Student: The target is an OmpA family protein from Bacteroidota: MAKRIFESGSAAILPASVPELKKALLTLKNNVNMGMEIRGHTDDVGTEKYNLALSEARAKAVYDYLVSGGIEPSRLSYTGMGETQPIADNNTPEGRKQNRRTEFKVIAN

The starting design is an 80-residue minibinder: MTIRLFNEDDTFKAAFENERSGSREVRREGPKGSESAKREFAREAARAIRSSPDPDDPDIIVSLDQLPVLQLILEELKKR

Predicted complex (target, then binder):
Amino acid sequence: MAKRIFESGSAAILPASVPELKKALLTLKNNVNMGMEIRGHTDDVGTEKYNLALSEARAKAVYDYLVSGGIEPSRLSYTGMGETQPIADNNTPEGRKQNRRTEFKVIAN
Amino acid sequence: MTIRLFNEDDTFKAAFENERSGSREVRREGPKGSESAKREFAREAARAIRSSPDPDDPDIIVSLDQLPVLQLILEELKKR
Repeated sequence: MAKRIFESGSAAILPASVPELKKALLTLKNNVNMGMEIRGHTDDVGTEKYNLALSEARAKAVYDYLVSGGIEPSRLSYTGMGETQPIADNNTPEGRKQNRRTEFKVIAN
Repeated sequence: MTIRLFNEDDTFKAAFENERSGSREVRREGPKGSESAKREFAREAARAIRSSPDPDDPDIIVSLDQLPVLQLILEELKKR
């Protein structure tokens, strides 16, 4: 199953990712005391400044989607991490694909 | 304790990291998409959280495609 939320170099949410975003929305609705920090990540291709801005815009797009779906903004935050938090080897195509990701940190509130 | 949920190709994975000791245990539950493996993991994760120093404030990081597993964990935590 594709995990891709965005086109390359874009912060526009792909229509194919909407089913997974709806699952995120339902999880938040089912757990009203739960918040999430939405964290955007890139691989190391491009400048750090560019990747920081891209990751933040991507995290914001997910944030905006969830707020538009009815989640109170105070339950959510977004942070661009750029390329600073790799989970796999940026020297391989497979590793770079894993690093291009959006994560959700659960926040108790 | 930190719980990271992720998939690697056809393999479902979770990592538990104990903040106190710094150790990390990766639990491999089986092929991606196995509902029984996801439910078994959720029961084990809930058990680990209940045994942690701060069971009311677990530190959980999930990818988008693992949010259904997060929901299962939260459901297990509501049980006694």

Where do they meet?

Tutor: Along a target strand and the helix beside it. All structures and binding effects here are computed, not measured, and may be mistaken. On the binder's fourth strand, Ile60 and Val62 form backbone hydrogen bonds with target Val106 and Phe104. On its second helix, Leu64, Leu67 and Leu70 cover a largely nonpolar patch, and Gln71 hydrogen-bonds to target Asn31. Binder Arg4 and Asp59 form salt bridges with target Glu103 and Lys105, respectively.

Student: My colleague thinks Leu67Arg binds more poorly than the starting design, our baseline. Is that true?

Tutor: Yes, predicted binding is far poorer. Leucine rests against target Ala24 and Phe104, whereas the arginine mutant has no reliable placement. Burying a charge on that nonpolar surface is probably costly.

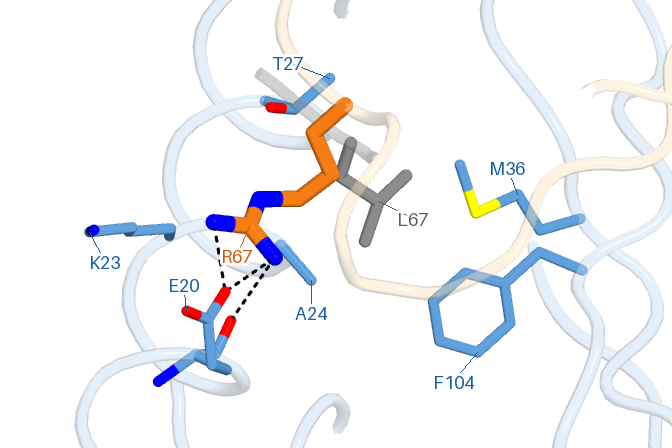
Leu67Arg, with the old side chain gray, the new one orange, and target residues including Ala24 and Phe104 blue. Here and below, any dashes link polar atoms that lie close in one sampled model; the text follows the consensus of the predictions, so the two can differ.

Student: Would Glu8Asn/Pro68Trp make the binder better?

Tutor: Probably not; it is predicted to be worse. Binder Glu8 only grazes target Gln98, as binder Pro68 does target Lys23. The mutant's position is uncertain, and those marginal contacts don't explain the loss.

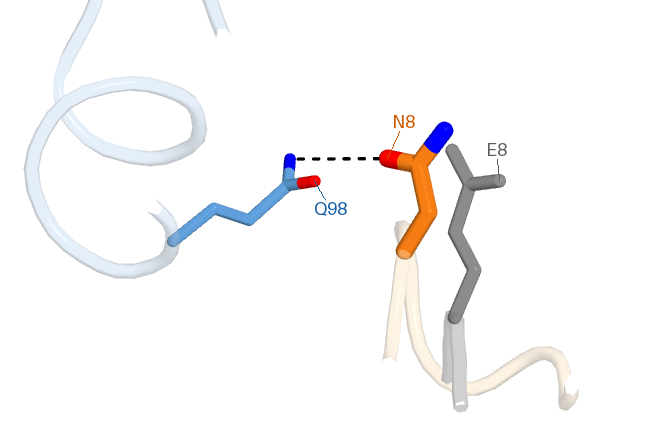
Glu8Asn beside target Gln98.

Student: Does Lys32Leu disrupt association with the target?

Tutor: No, predicted association is about the same, so the baseline stays. This loop lysine brushes target Met1, and leucine finds no lasting partner. Elsewhere, binder Asp59 gains packing against target Lys105, while binder Val62 loses it against target Phe104.

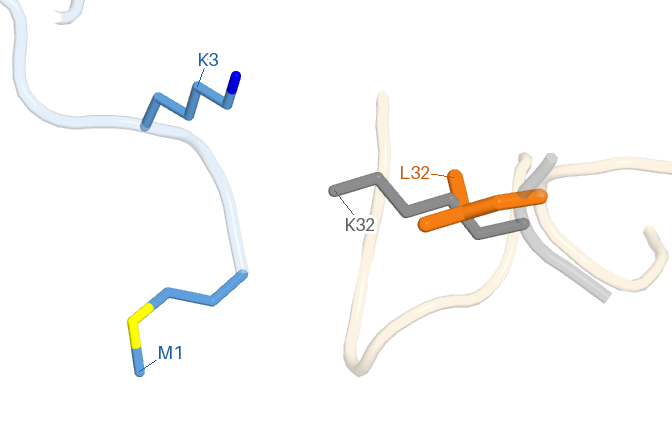
Lys32Leu with target Met1 and Lys3.

Student: Which better describes Ile61Thr/Val62Leu: a stronger binder than the baseline, or a weaker one?

Tutor: A weaker one, by prediction. Binder Ile61 lies across target Glu103 and Lys105, and Val62 against target Phe104, but the mutant cannot be placed with confidence. Threonine offers less nonpolar surface and leucine changes the shape, so either could be responsible.

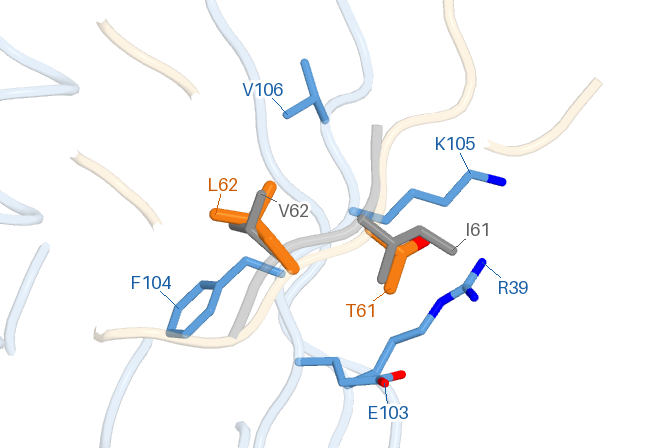
Ile61Thr/Val62Leu with target Glu103, Phe104, Lys105 and Val106.

Student: Describe how Ile61Thr/Leu64Pro/Gln71Met binds compared with the baseline.

Tutor: It is expected to bind far more weakly. Binder Leu64 nestles among target Ile5, Glu20, Leu21 and Phe104, and no dependable complex emerges for the mutant. Proline may spoil that fit, methionine is a poor substitute in the hydrogen bond to target Asn31, and threonine shrinks position 61. Their effects can't be separated.

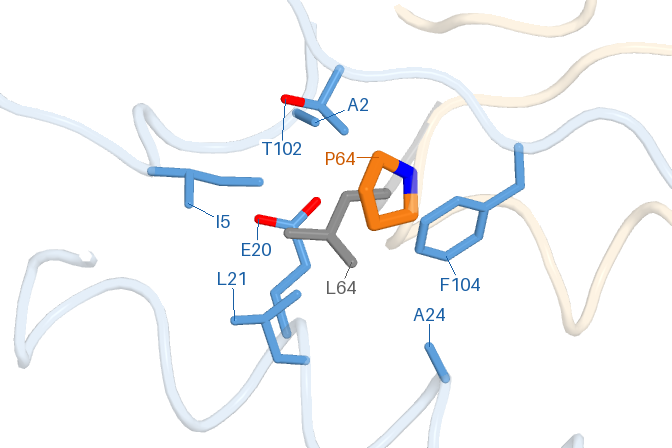
Leu64Pro among target Ile5, Glu20, Leu21 and Phe104.

Student: Could Leu67Phe weaken the interaction?

Tutor: Unlikely; it is predicted to strengthen it, and becomes the baseline. Phenylalanine keeps leucine's contacts with target Ala24 and Phe104 and also reaches Thr27 and Met36. The larger ring seems to fill the space between the target's helix and sheet more completely.

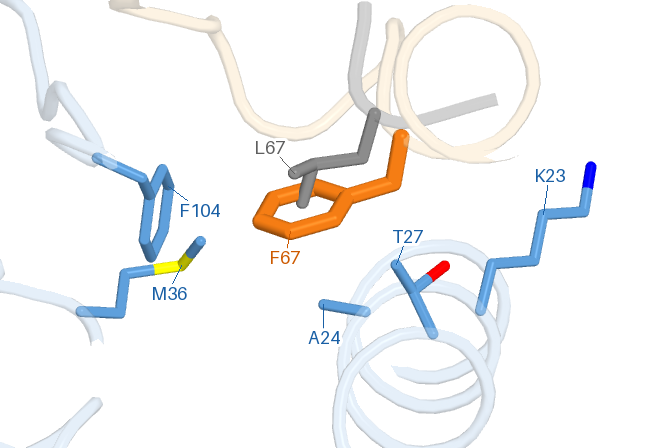
Leu67Phe with target Ala24, Thr27, Met36 and Phe104.

Student: My colleague expects Val62Trp/Gln71Asn to bind more poorly than this baseline. Do you agree?

Tutor: Yes, the prediction supports your colleague. Tryptophan keeps the backbone bond to target Phe104 and spreads onto Met36, Lys105 and Val106. However, the shorter asparagine loses the hydrogen bond to target Asn31, and binder Leu70 leaves target Val106. Those losses may outweigh the added contact.

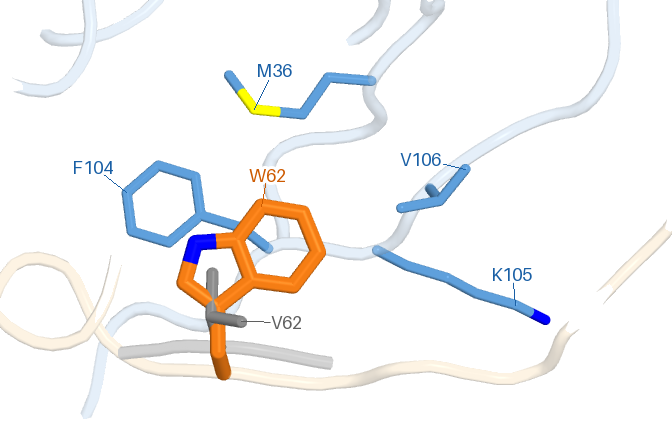
Val62Trp with target Met36, Phe104, Lys105 and Val106.

Student: Would Asp57Gln/Val62Leu improve the binder?

Tutor: Probably, yes; it is predicted to be better, and both mutations join the baseline. Position 57 eases away from target Ala108, while leucine keeps valine's backbone bond and packing with target Phe104. The contacts don't explain the gain or assign the credit. Since Leu62 is acceptable here, threonine looks the likelier culprit in Ile61Thr/Val62Leu, though the background differs.

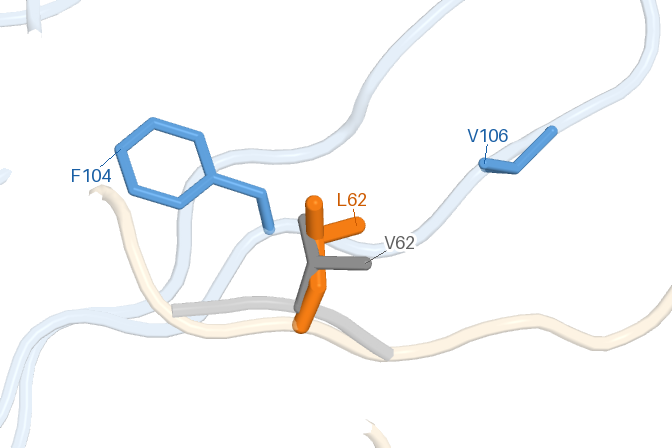
Val62Leu beside target Phe104 and Val106.

Student: Does Phe67Ala disrupt association?

Tutor: Yes, modelled association suffers. Alanine reaches only target Ala24, giving up Thr27, Met36 and Phe104, which presumably leaves a gap. Binder Lys78 also loses a hydrogen bond to target Asn31, and a new contact between binder Asp65 and target Glu20 apparently cannot compensate.

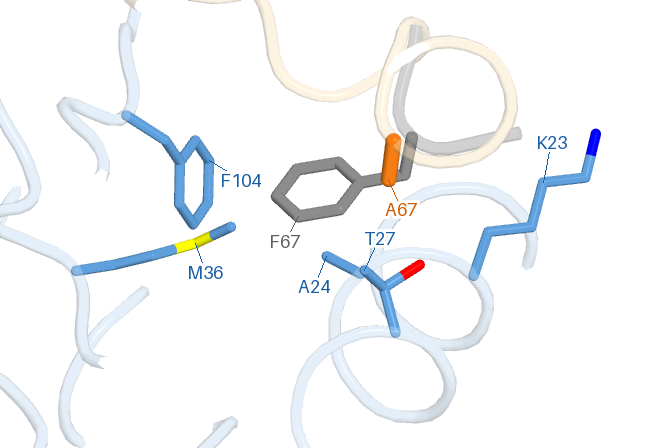
Phe67Ala with target Ala24, Thr27, Met36 and Phe104.

Student: Is Leu64Lys a stronger binder than the baseline, or a weaker one?

Tutor: A weaker one, as computed. Lysine still touches target Ile5 and Phe104, but trades target Glu20 and Leu21 for target Lys3 and Arg4, hydrogen-bonding to the Lys3 backbone. Binder Leu74 also loses target Met34. The new polar bond seems a poor exchange for leucine's nonpolar fit.

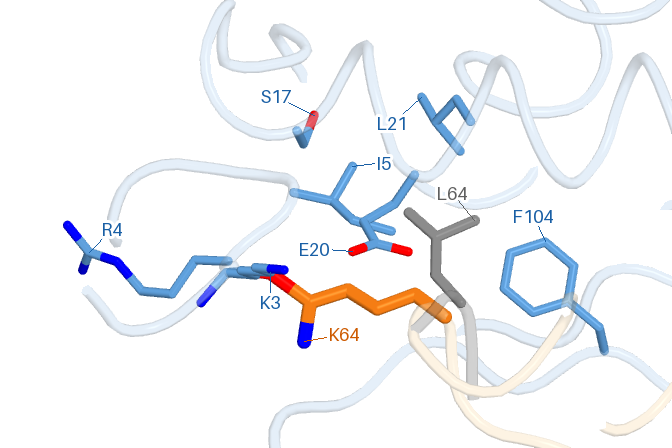
Leu64Lys with target Lys3, Arg4, Ile5, Leu21 and Phe104.

Student: How does Phe67Ser bind compared with the baseline?

Tutor: More weakly, according to the prediction. Serine contacts target Lys23 and Ala24 and makes a backbone hydrogen bond to Thr27, while binder Asp65 again meets target Glu20. But this small polar residue loses target Met36 and Phe104, which probably matters more.

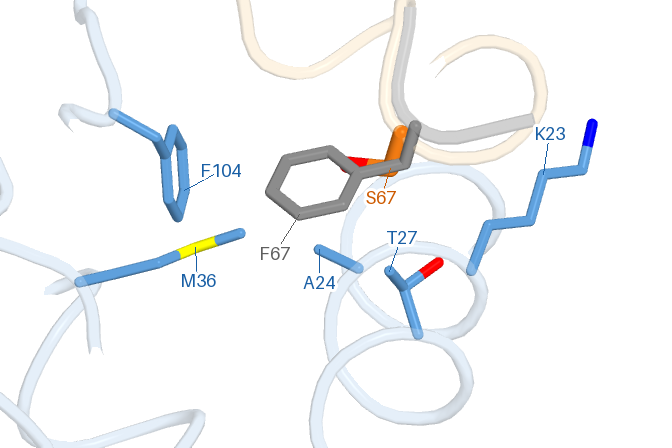
Phe67Ser with target Lys23, Ala24, Thr27, Met36 and Phe104.

Student: Could Leu62Glu/Leu70Glu/Gln71Leu weaken the interaction?

Tutor: Yes, it is predicted to weaken it greatly. In the baseline, Leu62 lies against target Phe104, Leu70 covers target Thr27, Met34 and Val106, and Gln71 bonds to target Asn31. The mutant has no trustworthy bound arrangement. Carboxylates would be costly to bury there, and leucine's side chain cannot hydrogen-bond, so each mutation may contribute.

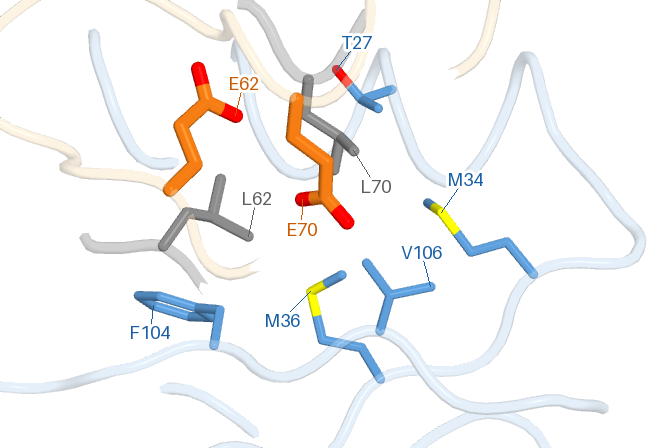
Leu62Glu and Leu70Glu, laid onto the earlier design's pose, with target Thr27, Met34, Phe104 and Val106.

Student: Is my colleague right that Phe67Leu binds more poorly than the baseline?

Tutor: Yes, computed binding is poorer. The restored leucine touches target Lys23 and Ala24 but misses Thr27, Met36 and Phe104. Binder Leu70 and Leu74 also lose target Thr27 and Met34, respectively, suggesting that the ring helps seat the rest of its helix.

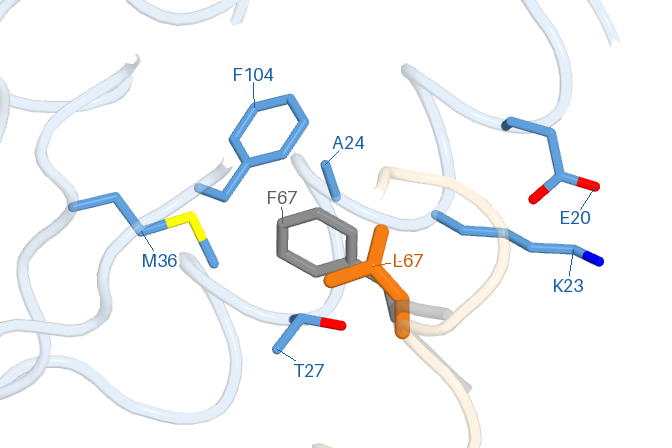
Phe67Leu with target Lys23, Ala24, Thr27, Met36 and Phe104.

Student: Would Arg28Leu/Pro58Ile/Ile60Trp make the binder better?

Tutor: Probably, yes; predicted binding improves, and all three enter the baseline. Position 28 has no stable target contact either way, and Ile58 only skims target Val106, Ile107 and Ala108, where proline skimmed Val106. Tryptophan preserves the backbone bond and packing with target Val106.

Around them, binder Leu62 and Phe67 now reach Val106 too, and binder Asp59 replaces Ile61 against target Lys105, while binder Leu70 leaves target Thr27 and Val106. This repacking may be the benefit, but no single mutation can be credited.

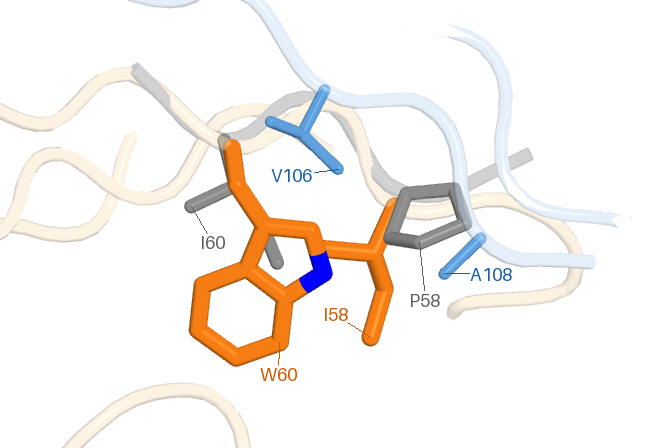
Ile60Trp and Pro58Ile with target Val106 and Ala108.

Student: Does Ile61Lys/Lys78Leu disrupt association?

Tutor: Yes, association is predicted to weaken. Position 61 shifts from target Glu103 to Lys105, bringing like charges together, and position 78 loses its faint touch on target Asn31. Binder Arg4 loses its salt bridge to target Glu103, and binder Asp59 its contact with target Lys105. Disturbing this charged patch is a plausible cause, though neither mutation is isolated.

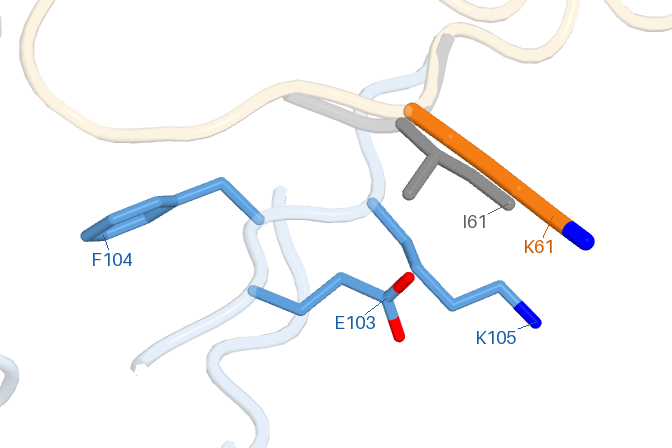
Ile61Lys with target Glu103, Phe104 and Lys105.

Student: Which describes Trp60Phe/Ile61Arg/Phe67Leu: stronger than the baseline, or weaker?

Tutor: Far weaker, in the prediction. Phe60 retains the backbone bond to target Val106 but moves its packing to Ala108. Leu67 keeps only target Ala24. There are polar gains: binder Arg61 and Asp59 form salt bridges with target Glu103 and Lys105, and binder Ile58 forms a backbone bond with target Ala108. These seemingly cannot replace the lost packing. Phe67Leu is unfavorable alone, but may not account for the whole drop.

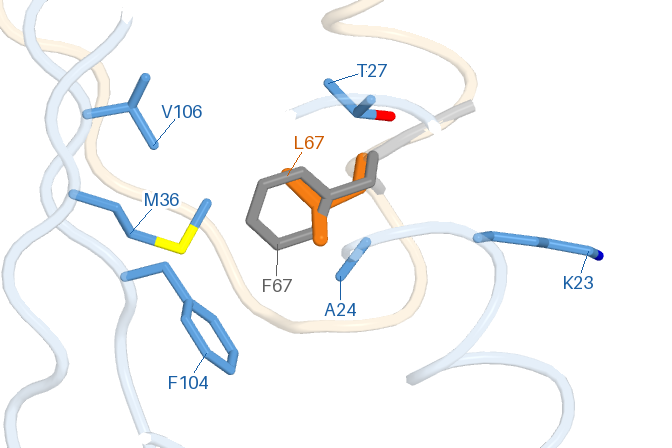
Phe67Leu with target Ala24, Thr27, Met36, Phe104 and Val106.

Student: Describe how Ser51Ala binds relative to the baseline.

Tutor: It is expected to bind about as well, and is not kept. Position 51 sits in the binder's first helix, where neither side chain consistently touches the target.

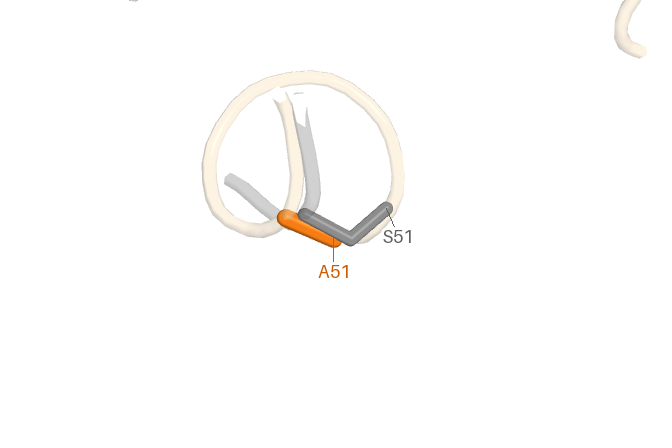
Ser51Ala, with no target residue near enough to draw.

Student: Could Lys32Pro weaken the interaction?

Tutor: Unlikely; the modelled interaction strengthens, and the mutation is kept. Neither residue holds a target contact. Elsewhere, binder Gln57 gains target Ile107, and binder Ile61 loses target Glu103, which doesn't clearly explain the result. Proline may stiffen the loop, consistent with leucine making little difference here.

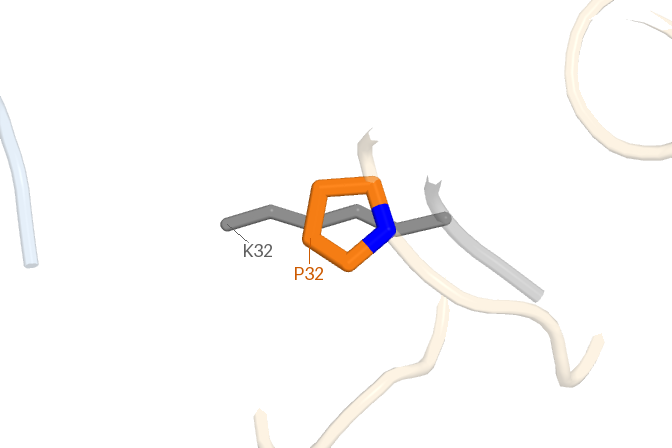
Lys32Pro, with no target residue close enough to show.

Student: Which design is best overall?

Tutor: The one carrying Arg28Leu/Lys32Pro/Asp57Gln/Pro58Ile/Ile60Trp/Val62Leu/Leu67Phe: MTIRLFNEDDTFKAAFENERSGSREVRLEGPPGSESAKREFAREAARAIRSSPDPDQIDWILSLDQFPVLQLILEELKKR

It is predicted to bind far better than the starting design, with a confidently modelled interface.

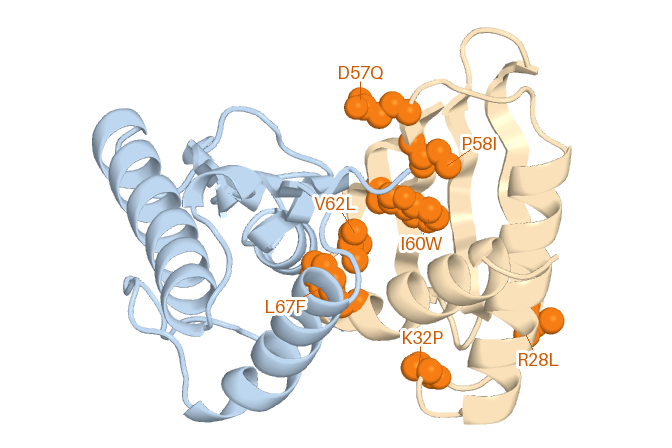
The final complex, with the target pale blue, the binder pale orange, and side chains that differ from the start as orange spheres.

Student: So what does this target want from a binder?

Tutor: The predictions favor a strand that pairs with the backbone of target Phe104 and Val106, using nonpolar residues such as Trp60 and Leu62, although each of those arrives alongside other mutations. On the neighboring helix, the clearest preference is phenylalanine at 67, spanning target Ala24, Thr27, Met36, Phe104 and Val106. Leucine suits 64, against target Ile5, Leu21 and Phe104. At the edges, the best design retains Arg4's salt bridge to target Glu103 and Gln71's hydrogen bond to target Asn31. Away from the interface, proline is favored at binder position 32.

The predictions disfavor smaller side chains at 67 and positive charge at 64 or 67. Combined mutants also caution against glutamate at 62 and 70, and against replacing Ile61 or Gln71. Above all, they discourage trading nonpolar packing around target Phe104 for extra hydrogen bonds or salt bridges.